Q: What surface does this antibody Fv cover on its target, an RNA methyltransferase from Rhodobacterales?

A: It covers a patch of strands and loops where methionines and phenylalanines lie among charged side chains. The structures and binding effects described here are computed, and it would take experiments to confirm them.

Q: The target sequence is: MAYDESHAALLRADLAALPGVTEQRMFGGLFFLQNGNMLAGASGRGGGMVRVGPDAMSAALRIEGASQVEMGRRRMKGFVSLDAEAMADDSRRRQLVSMARAFVATLPPKA

The starting antibody is: VH: QVQLVQSGAEVKKPGASVKVSCKASGYNFRFDIIHWVRQAPGQGLEWMGYIMDFLDEKNYHQNFKDRVTMTRDTSISTAYMELSRLRSDDTAVYYCARLLSEDFVGIGLGPWGQGTTVTVSS VL: DIVMSQSPSSLSASVGDRVTITCKSSQSLYHSKYNKDLLAWYQQKPGKSPKLLIYWGSTRESGVPDRFSGSGSGTDFTLTISSLQPEDFATYYCQQLSDDVTFGQGTKLEIK

Predicted starting complex, target first:
Amino acid sequence: MAYDESHAALLRADLAALPGVTEQRMFGGLFFLQNGNMLAGASGRGGGMVRVGPDAMSAALRIEGASQVEMGRRRMKGFVSLDAEAMADDSRRRQLVSMARAFVATLPPKA
Amino acid sequence: QVQLVQSGAEVKKPGASVKVSCKASGYNFRFDIIHWVRQAPGQGLEWMGYIMDFLDEKNYHQNFKDRVTMTRDTSISTAYMELSRLRSDDTAVYYCARLLSEDFVGIGLGPWGQGTTVTVSS
Amino acid sequence: DIVMSQSPSSLSASVGDRVTITCKSSQSLYHSKYNKDLLAWYQQKPGKSPKLLIYWGSTRESGVPDRFSGSGSGTDFTLTISSLQPEDFATYYCQQLSDDVTFGQGTKLEIK
């Protein structure tokens, strides 16, 4: 396993009341999907990742320990990584998860 | 254990199209990024592009973007690469490969499919 | 495209020899956010699919023998095989993942 189980437990607790949530191992981490859409995950690089969507990026990036997800030189628009300190901070993590819940709720369900 | 199994060899005439399949076994790869790479006889590896269907993204190398279509059928864990308007210099072994990554930080390609030989001759 | 240049294009060596293969990219492969060089090495035997050996410039993939090592950073990378075995005669490719994907032209390693 390449992800921190304590980070997965924090996200699981944050998302416990949300309907339609499933867990999926991918990208070396453990990700939470709502109705088939990626929402958040315990990262394979020791932190976390959240899908806040393009409109929320500016607000998300102002949170200390949050940064733009990149695939090589390609910016993965709408994706924010959290370092381990941001994941451990309930306030910072929950703000980002809240943005992700708001964005993913706008997406059509995936089969 | 993840395996990628590709469709069998194809012989085509110039101007035709070919559609190569790549099926995952042992795991559903609908959340993976699948790359396609070809290798002409005696030549090196040539990257064609990838499909990341779960984020509705496809990325084709400019040498192929007008002739290639990459698709997936997640219900049968299969990716497809279709190349149209075939020419003799499209004769090659075509590979699918899974992107290994941590949080999109690319590691490399693997596992690879076994390859599909496509021969284009008049 | 980032151009990947391998040297040499081919070489002959004997079992037990130490071999180095170099790879130079036209642009830096270093990713400052992740502190990684996005460079991989592959081995390909005739009629077979490529096999990943080394990633992030110097990290050995699981199951790859210790005699394979990667070094270098930025634009200049080296694959070293410290003591050639009969099964190591193959073609070797470097690959960048910094800006899409580009492979080097390959280095064919033949028995002397």

How are the residues labelled?

A: Antibody residues carry HC for the heavy chain or LC for the light chain, numbered sequentially along each. Residues without either label are the target's. Each mutant is compared with the baseline, the best design so far.

Q: What happens with HC Phe31 to Asn, in CDR-H1?

A: The phenylalanine rests against the target's Gln24, Met26 and Leu33. The mutant comes out about level in the prediction and is set aside. Asparagine keeps Met26, loses Leu33 and hydrogen-bonds to Gln24. Neighboring contacts shift too, so gains may offset losses.

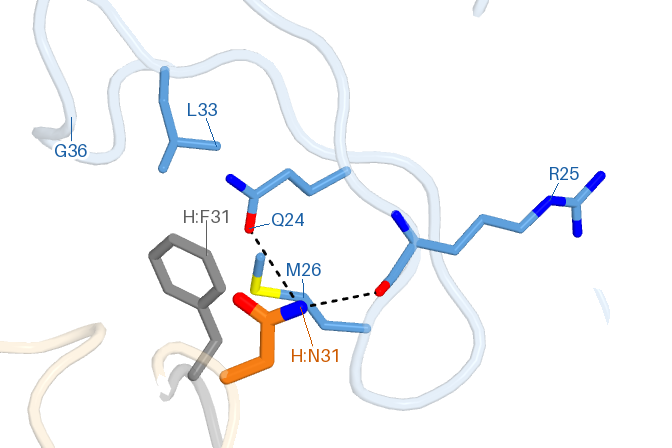
HC Phe31 to Asn near target Gln24, Met26 and Leu33, with the old side chain gray, the new one orange and target residues blue. In every panel, a dashed line is a polar contact in that particular model; the discussion ignores those that don't recur across predictions.

Q: And HC Gly106 to Leu, in CDR-H3?

A: The glycine has no lasting contact with the target. This mutant comes out ahead in the prediction and becomes the baseline. Leucine reaches Met71, probably burying hydrophobic surface that glycine, lacking a side chain, cannot cover.

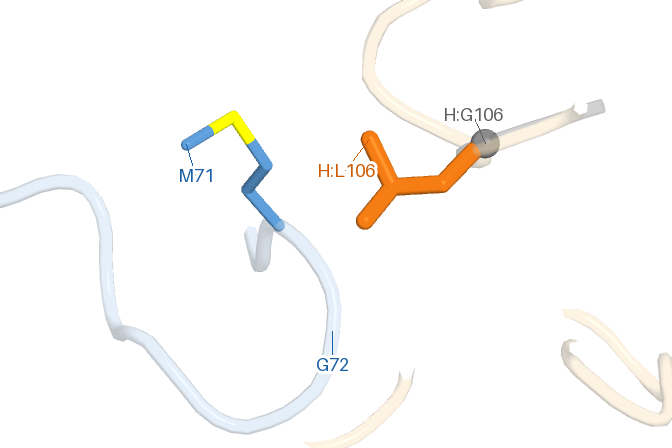
HC Gly106 to Leu, with target Met71 and Gly72.

Q: What about HC Leu55 to Lys, in CDR-H2?

A: The leucine lies against Phe79. The prediction is roughly a tie, so leucine stays. Lysine also meets Phe79, suggesting that its long hydrocarbon stem can do the same job.

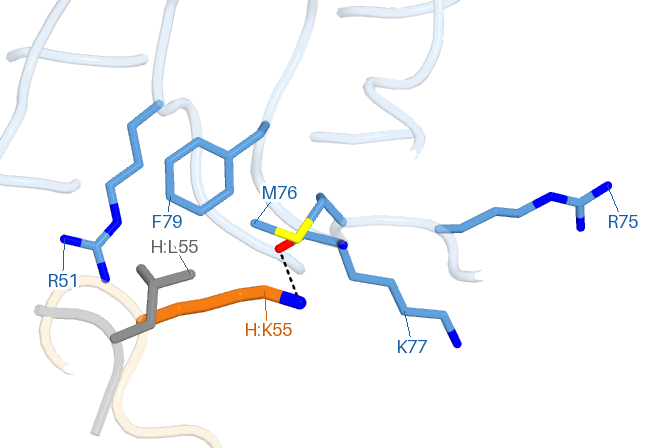
HC Leu55 to Lys, with target Met76 and Phe79.

Q: Next door, how does HC Phe54 to Ile fare?

A: The ring touches Phe27 and Met38, and there is a backbone hydrogen bond with Lys110. Neither design comes out ahead in the prediction, and the baseline stands. Isoleucine retains only Met38, while HC Phe104 loses Met71. The contacts don't explain why these losses are tolerated.

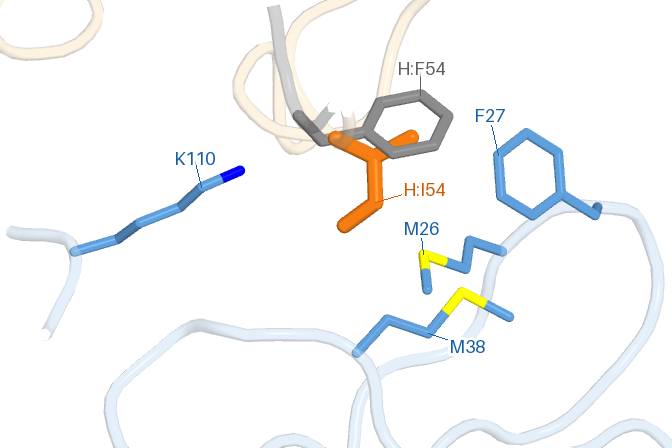
HC Phe54 to Ile, with target Phe27, Met38 and Lys110.

Q: What does a charge reversal do, HC Glu102 to Lys?

A: This CDR-H3 glutamate only grazes Phe27 and Arg45. The mutant finishes about even in the prediction and is not kept. Lysine settles against Gly44, and charge at this position seems to matter little.

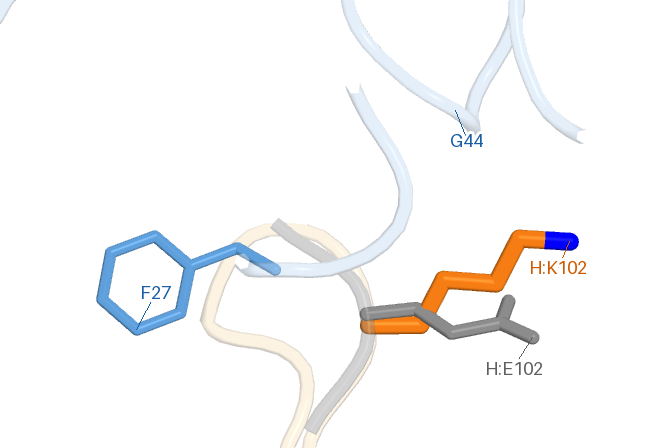
HC Glu102 to Lys, with target Phe27 and Gly44.

Q: Suppose HC Asp103 to Gly comes with HC Val105 to Leu, in the same loop?

A: The aspartate hydrogen-bonds to Ser43, touches Ser43 and Arg45, and forms a backbone-to-backbone hydrogen bond with Phe27. The valine leans on Arg45. Together the mutations come out about level in the prediction, so neither is adopted. Glycine keeps only the backbone bond, leucine still meets Arg45, and HC Glu102 gains a salt bridge to that arginine, which may make up for the lost contacts.

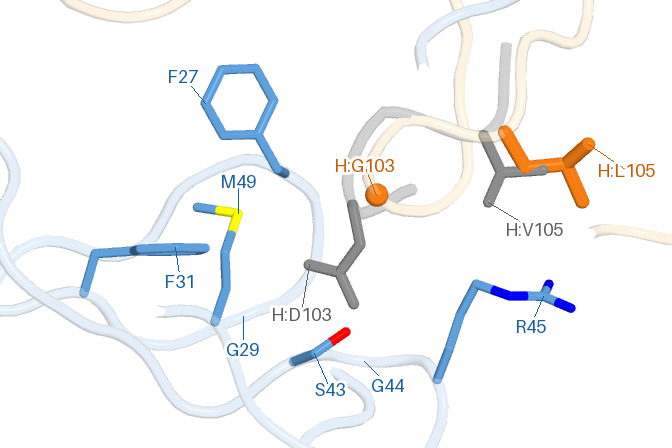
HC Asp103 to Gly and HC Val105 to Leu, with target Phe27, Ser43 and Arg45.

Q: Back in CDR-H1, what about HC Phe31 to Met?

A: The ring sits against Gln24, Met26 and Leu33. The prediction hardly moves, and phenylalanine remains. Methionine covers Met26 and Leu33 and trades Gln24 for Gly36. With asparagine also tolerated, this position apparently needs no aromatic ring.

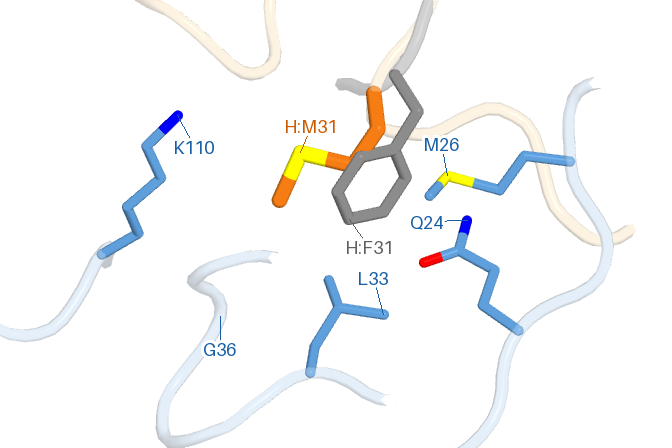
HC Phe31 to Met, with target Met26, Leu33 and Gly36.

Q: How about HC Phe54 to Tyr together with LC Lys33 to Asn?

A: The phenylalanine contacts Phe27, Met38 and Lys110. The lysine, in CDR-L1, lies along Glu70 and hydrogen-bonds to Ser67, Ser81 and the backbone of Gln68. This pair comes out behind in the prediction and is dropped. Tyrosine leaves Phe27, touches Asn37 and bonds to the Met38 backbone, while HC Asp56 loses a salt bridge with Lys110. The shorter asparagine merely brushes Glu70. Losing the lysine's hydrogen bonds is a plausible cause, but neither mutation appears alone.

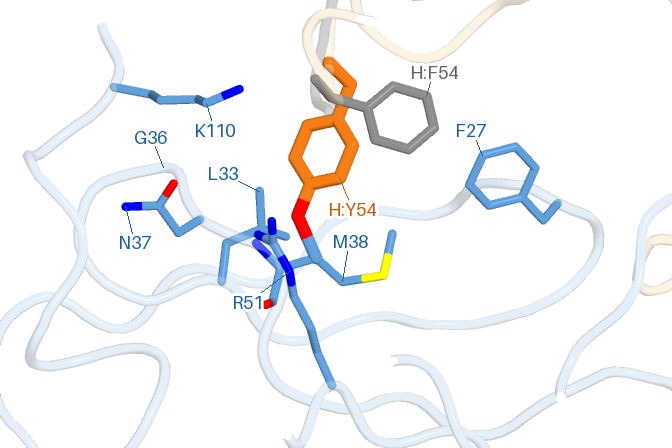
HC Phe54 to Tyr, with target Phe27, Asn37 and Met38.

Q: What comes of HC Glu102 to Asp?

A: The glutamate has only glancing contact with Phe27 and Arg45. Mutant and baseline are about even in the prediction, so glutamate stays. Aspartate touches Met1 instead, which fits a loosely constrained position.

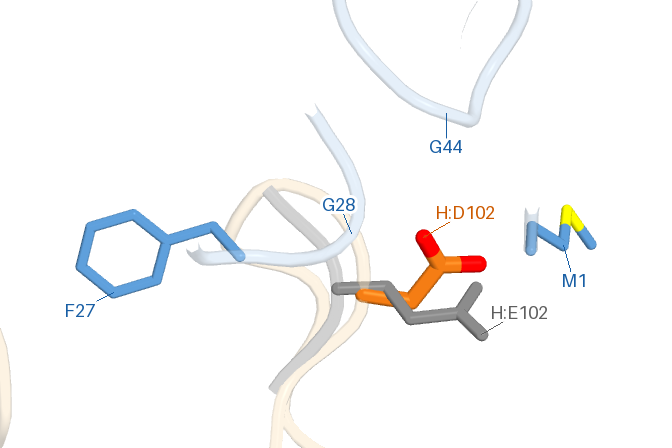
HC Glu102 to Asp, with target Met1, Phe27 and Gly44.

Q: And LC His31 to Asp, in CDR-L1?

A: The histidine nestles against Glu70 and Gly72, hydrogen-bonding to the former and to the backbone of the latter. The prediction puts the mutant behind, so histidine is retained. Aspartate scarcely reaches Gly72. LC Lys33 also loses its bonds to Ser67 and Ser81, and LC Tyr34 its packing with Glu70. Repulsion from Glu70 probably unsettles the loop, outweighing new heavy-chain contacts with Gly36 and Met71.

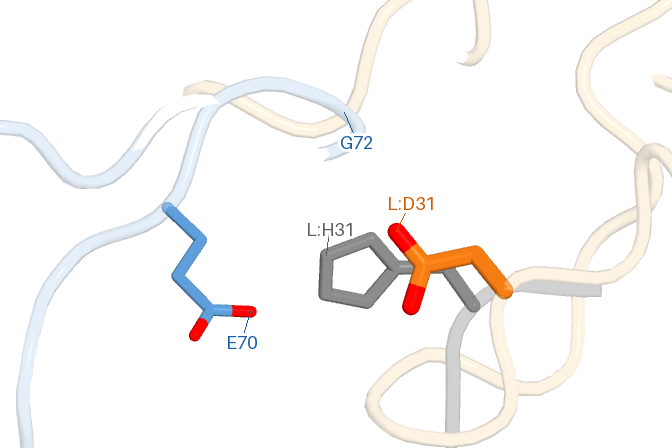
LC His31 to Asp, with target Glu70 and Gly72.

Q: What does HC Ile107 to Val do?

A: This CDR-H3 isoleucine makes no persistent target contact. The result is a near tie in the prediction, leaving the baseline unchanged. Valine makes none either, which likely explains it.

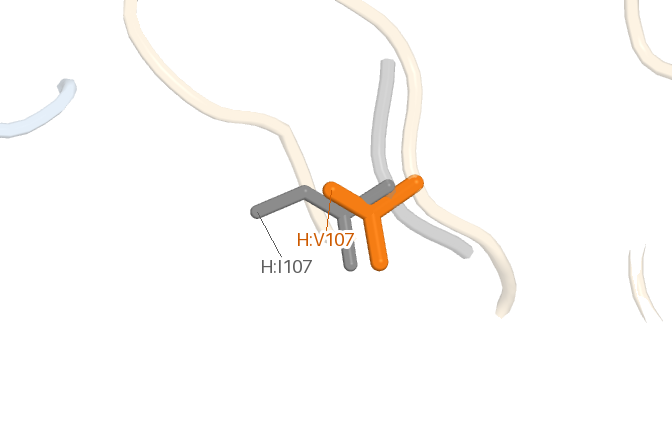
HC Ile107 to Val, with no target residue close enough to draw.

Q: How does HC Ser101 to Leu turn out, in that same loop?

A: The serine just skims Phe27. In the prediction the mutant comes out ahead, so HC Leu101 joins HC Leu106 in the baseline. The new leucine presses against both Phe27 and Met71, and HC Phe104 gains contact with the target's Phe31. A larger, nonpolar side chain seems to fill out this hydrophobic cluster.

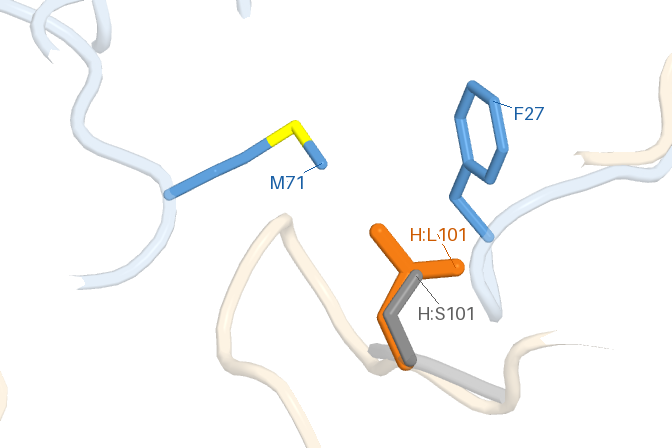
HC Ser101 to Leu, with target Phe27 and Met71.

Q: What about HC Lys58 to Ile, in CDR-H2?

A: The lysine has no stable partner on the target. The mutant comes out about level in the prediction and is left aside. Isoleucine finds no partner either, so added hydrophobicity presumably needs something to rest against.

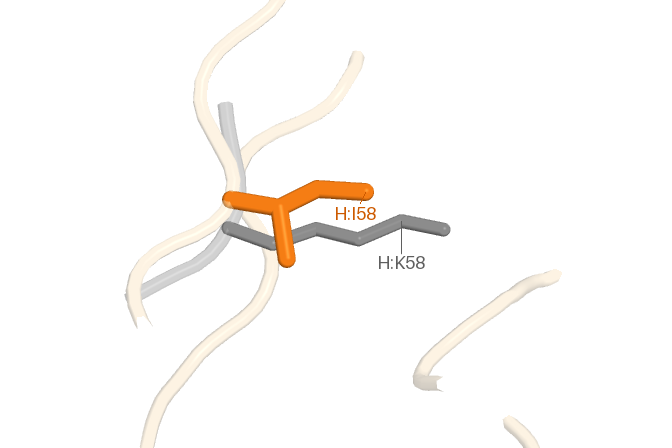
HC Lys58 to Ile, with no target residue near enough to show.

Q: And HC Asp103 to Gly combined with LC Lys36 to Glu?

A: In this baseline the aspartate touches and hydrogen-bonds to Ser43, besides its backbone bond with Phe27. The CDR-L1 lysine has no steady contact, though in the starting design it sits near the like-charged Arg45. The pair comes out ahead in the prediction, and both mutations are kept. Glutamate lies against Arg45 and forms a salt bridge with it. Glycine preserves the backbone bond, and HC Glu102 now meets Ala2, Gly44 and Arg45, while LC Lys33 loses its bond to Ser81. Charge pairing is a likely contributor, but glycine may also help CDR-H3 settle, and their effects cannot be separated.

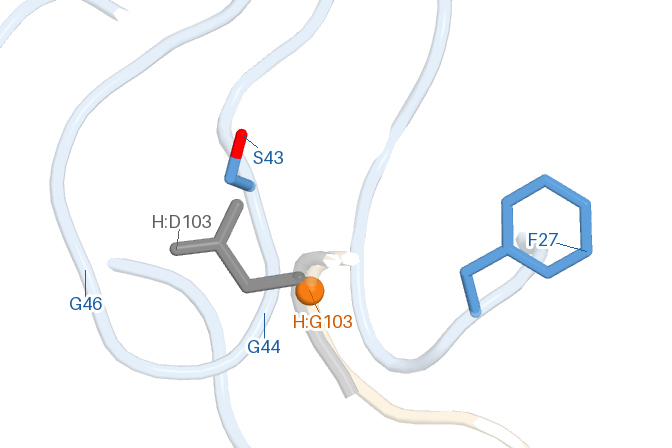
HC Asp103 to Gly, with target Phe27, Ser43 and Gly44.

Q: Which design is best overall?

A: The one combining HC Ser101 to Leu, HC Asp103 to Gly, HC Gly106 to Leu and LC Lys36 to Glu. It comes out far ahead of the start in the prediction, with a confidently modelled interface.

Its sequence is: VH: QVQLVQSGAEVKKPGASVKVSCKASGYNFRFDIIHWVRQAPGQGLEWMGYIMDFLDEKNYHQNFKDRVTMTRDTSISTAYMELSRLRSDDTAVYYCARLLLEGFVLIGLGPWGQGTTVTVSS VL: DIVMSQSPSSLSASVGDRVTITCKSSQSLYHSKYNEDLLAWYQQKPGKSPKLLIYWGSTRESGVPDRFSGSGSGTDFTLTISSLQPEDFATYYCQQLSDDVTFGQGTKLEIK

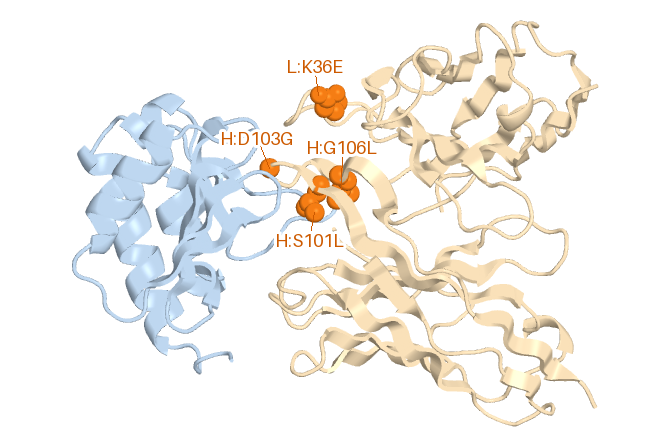
The final complex, with the target pale blue, the antibody pale orange and side chains that differ from the start as orange spheres.

Q: So what does this target want from a binder?

A: The predictions favor nonpolar bulk over Phe27 and Met71, supplied by leucines at HC 101 and 106 around HC Phe104. At HC 103, the backbone bond to Phe27 persists without a side chain.

Around that core, they favor acidic partners for the target's arginines: LC Glu36 pairs with Arg45, while the unvaried HC Glu57 and LC Asp100 pair with Arg74. They also favor hydrogen-bond donors facing the stretch from Ser67 to Gly72, namely LC His31 and probably LC Lys33.

HC 31, 55, 58, 102 and 107 tolerate the substitutions discussed, without predicted gain. The predictions argue against aspartate at LC 31 beside Glu70, against combining HC Tyr54 with LC Asn33, and possibly against a positive charge at LC 36 near Arg45.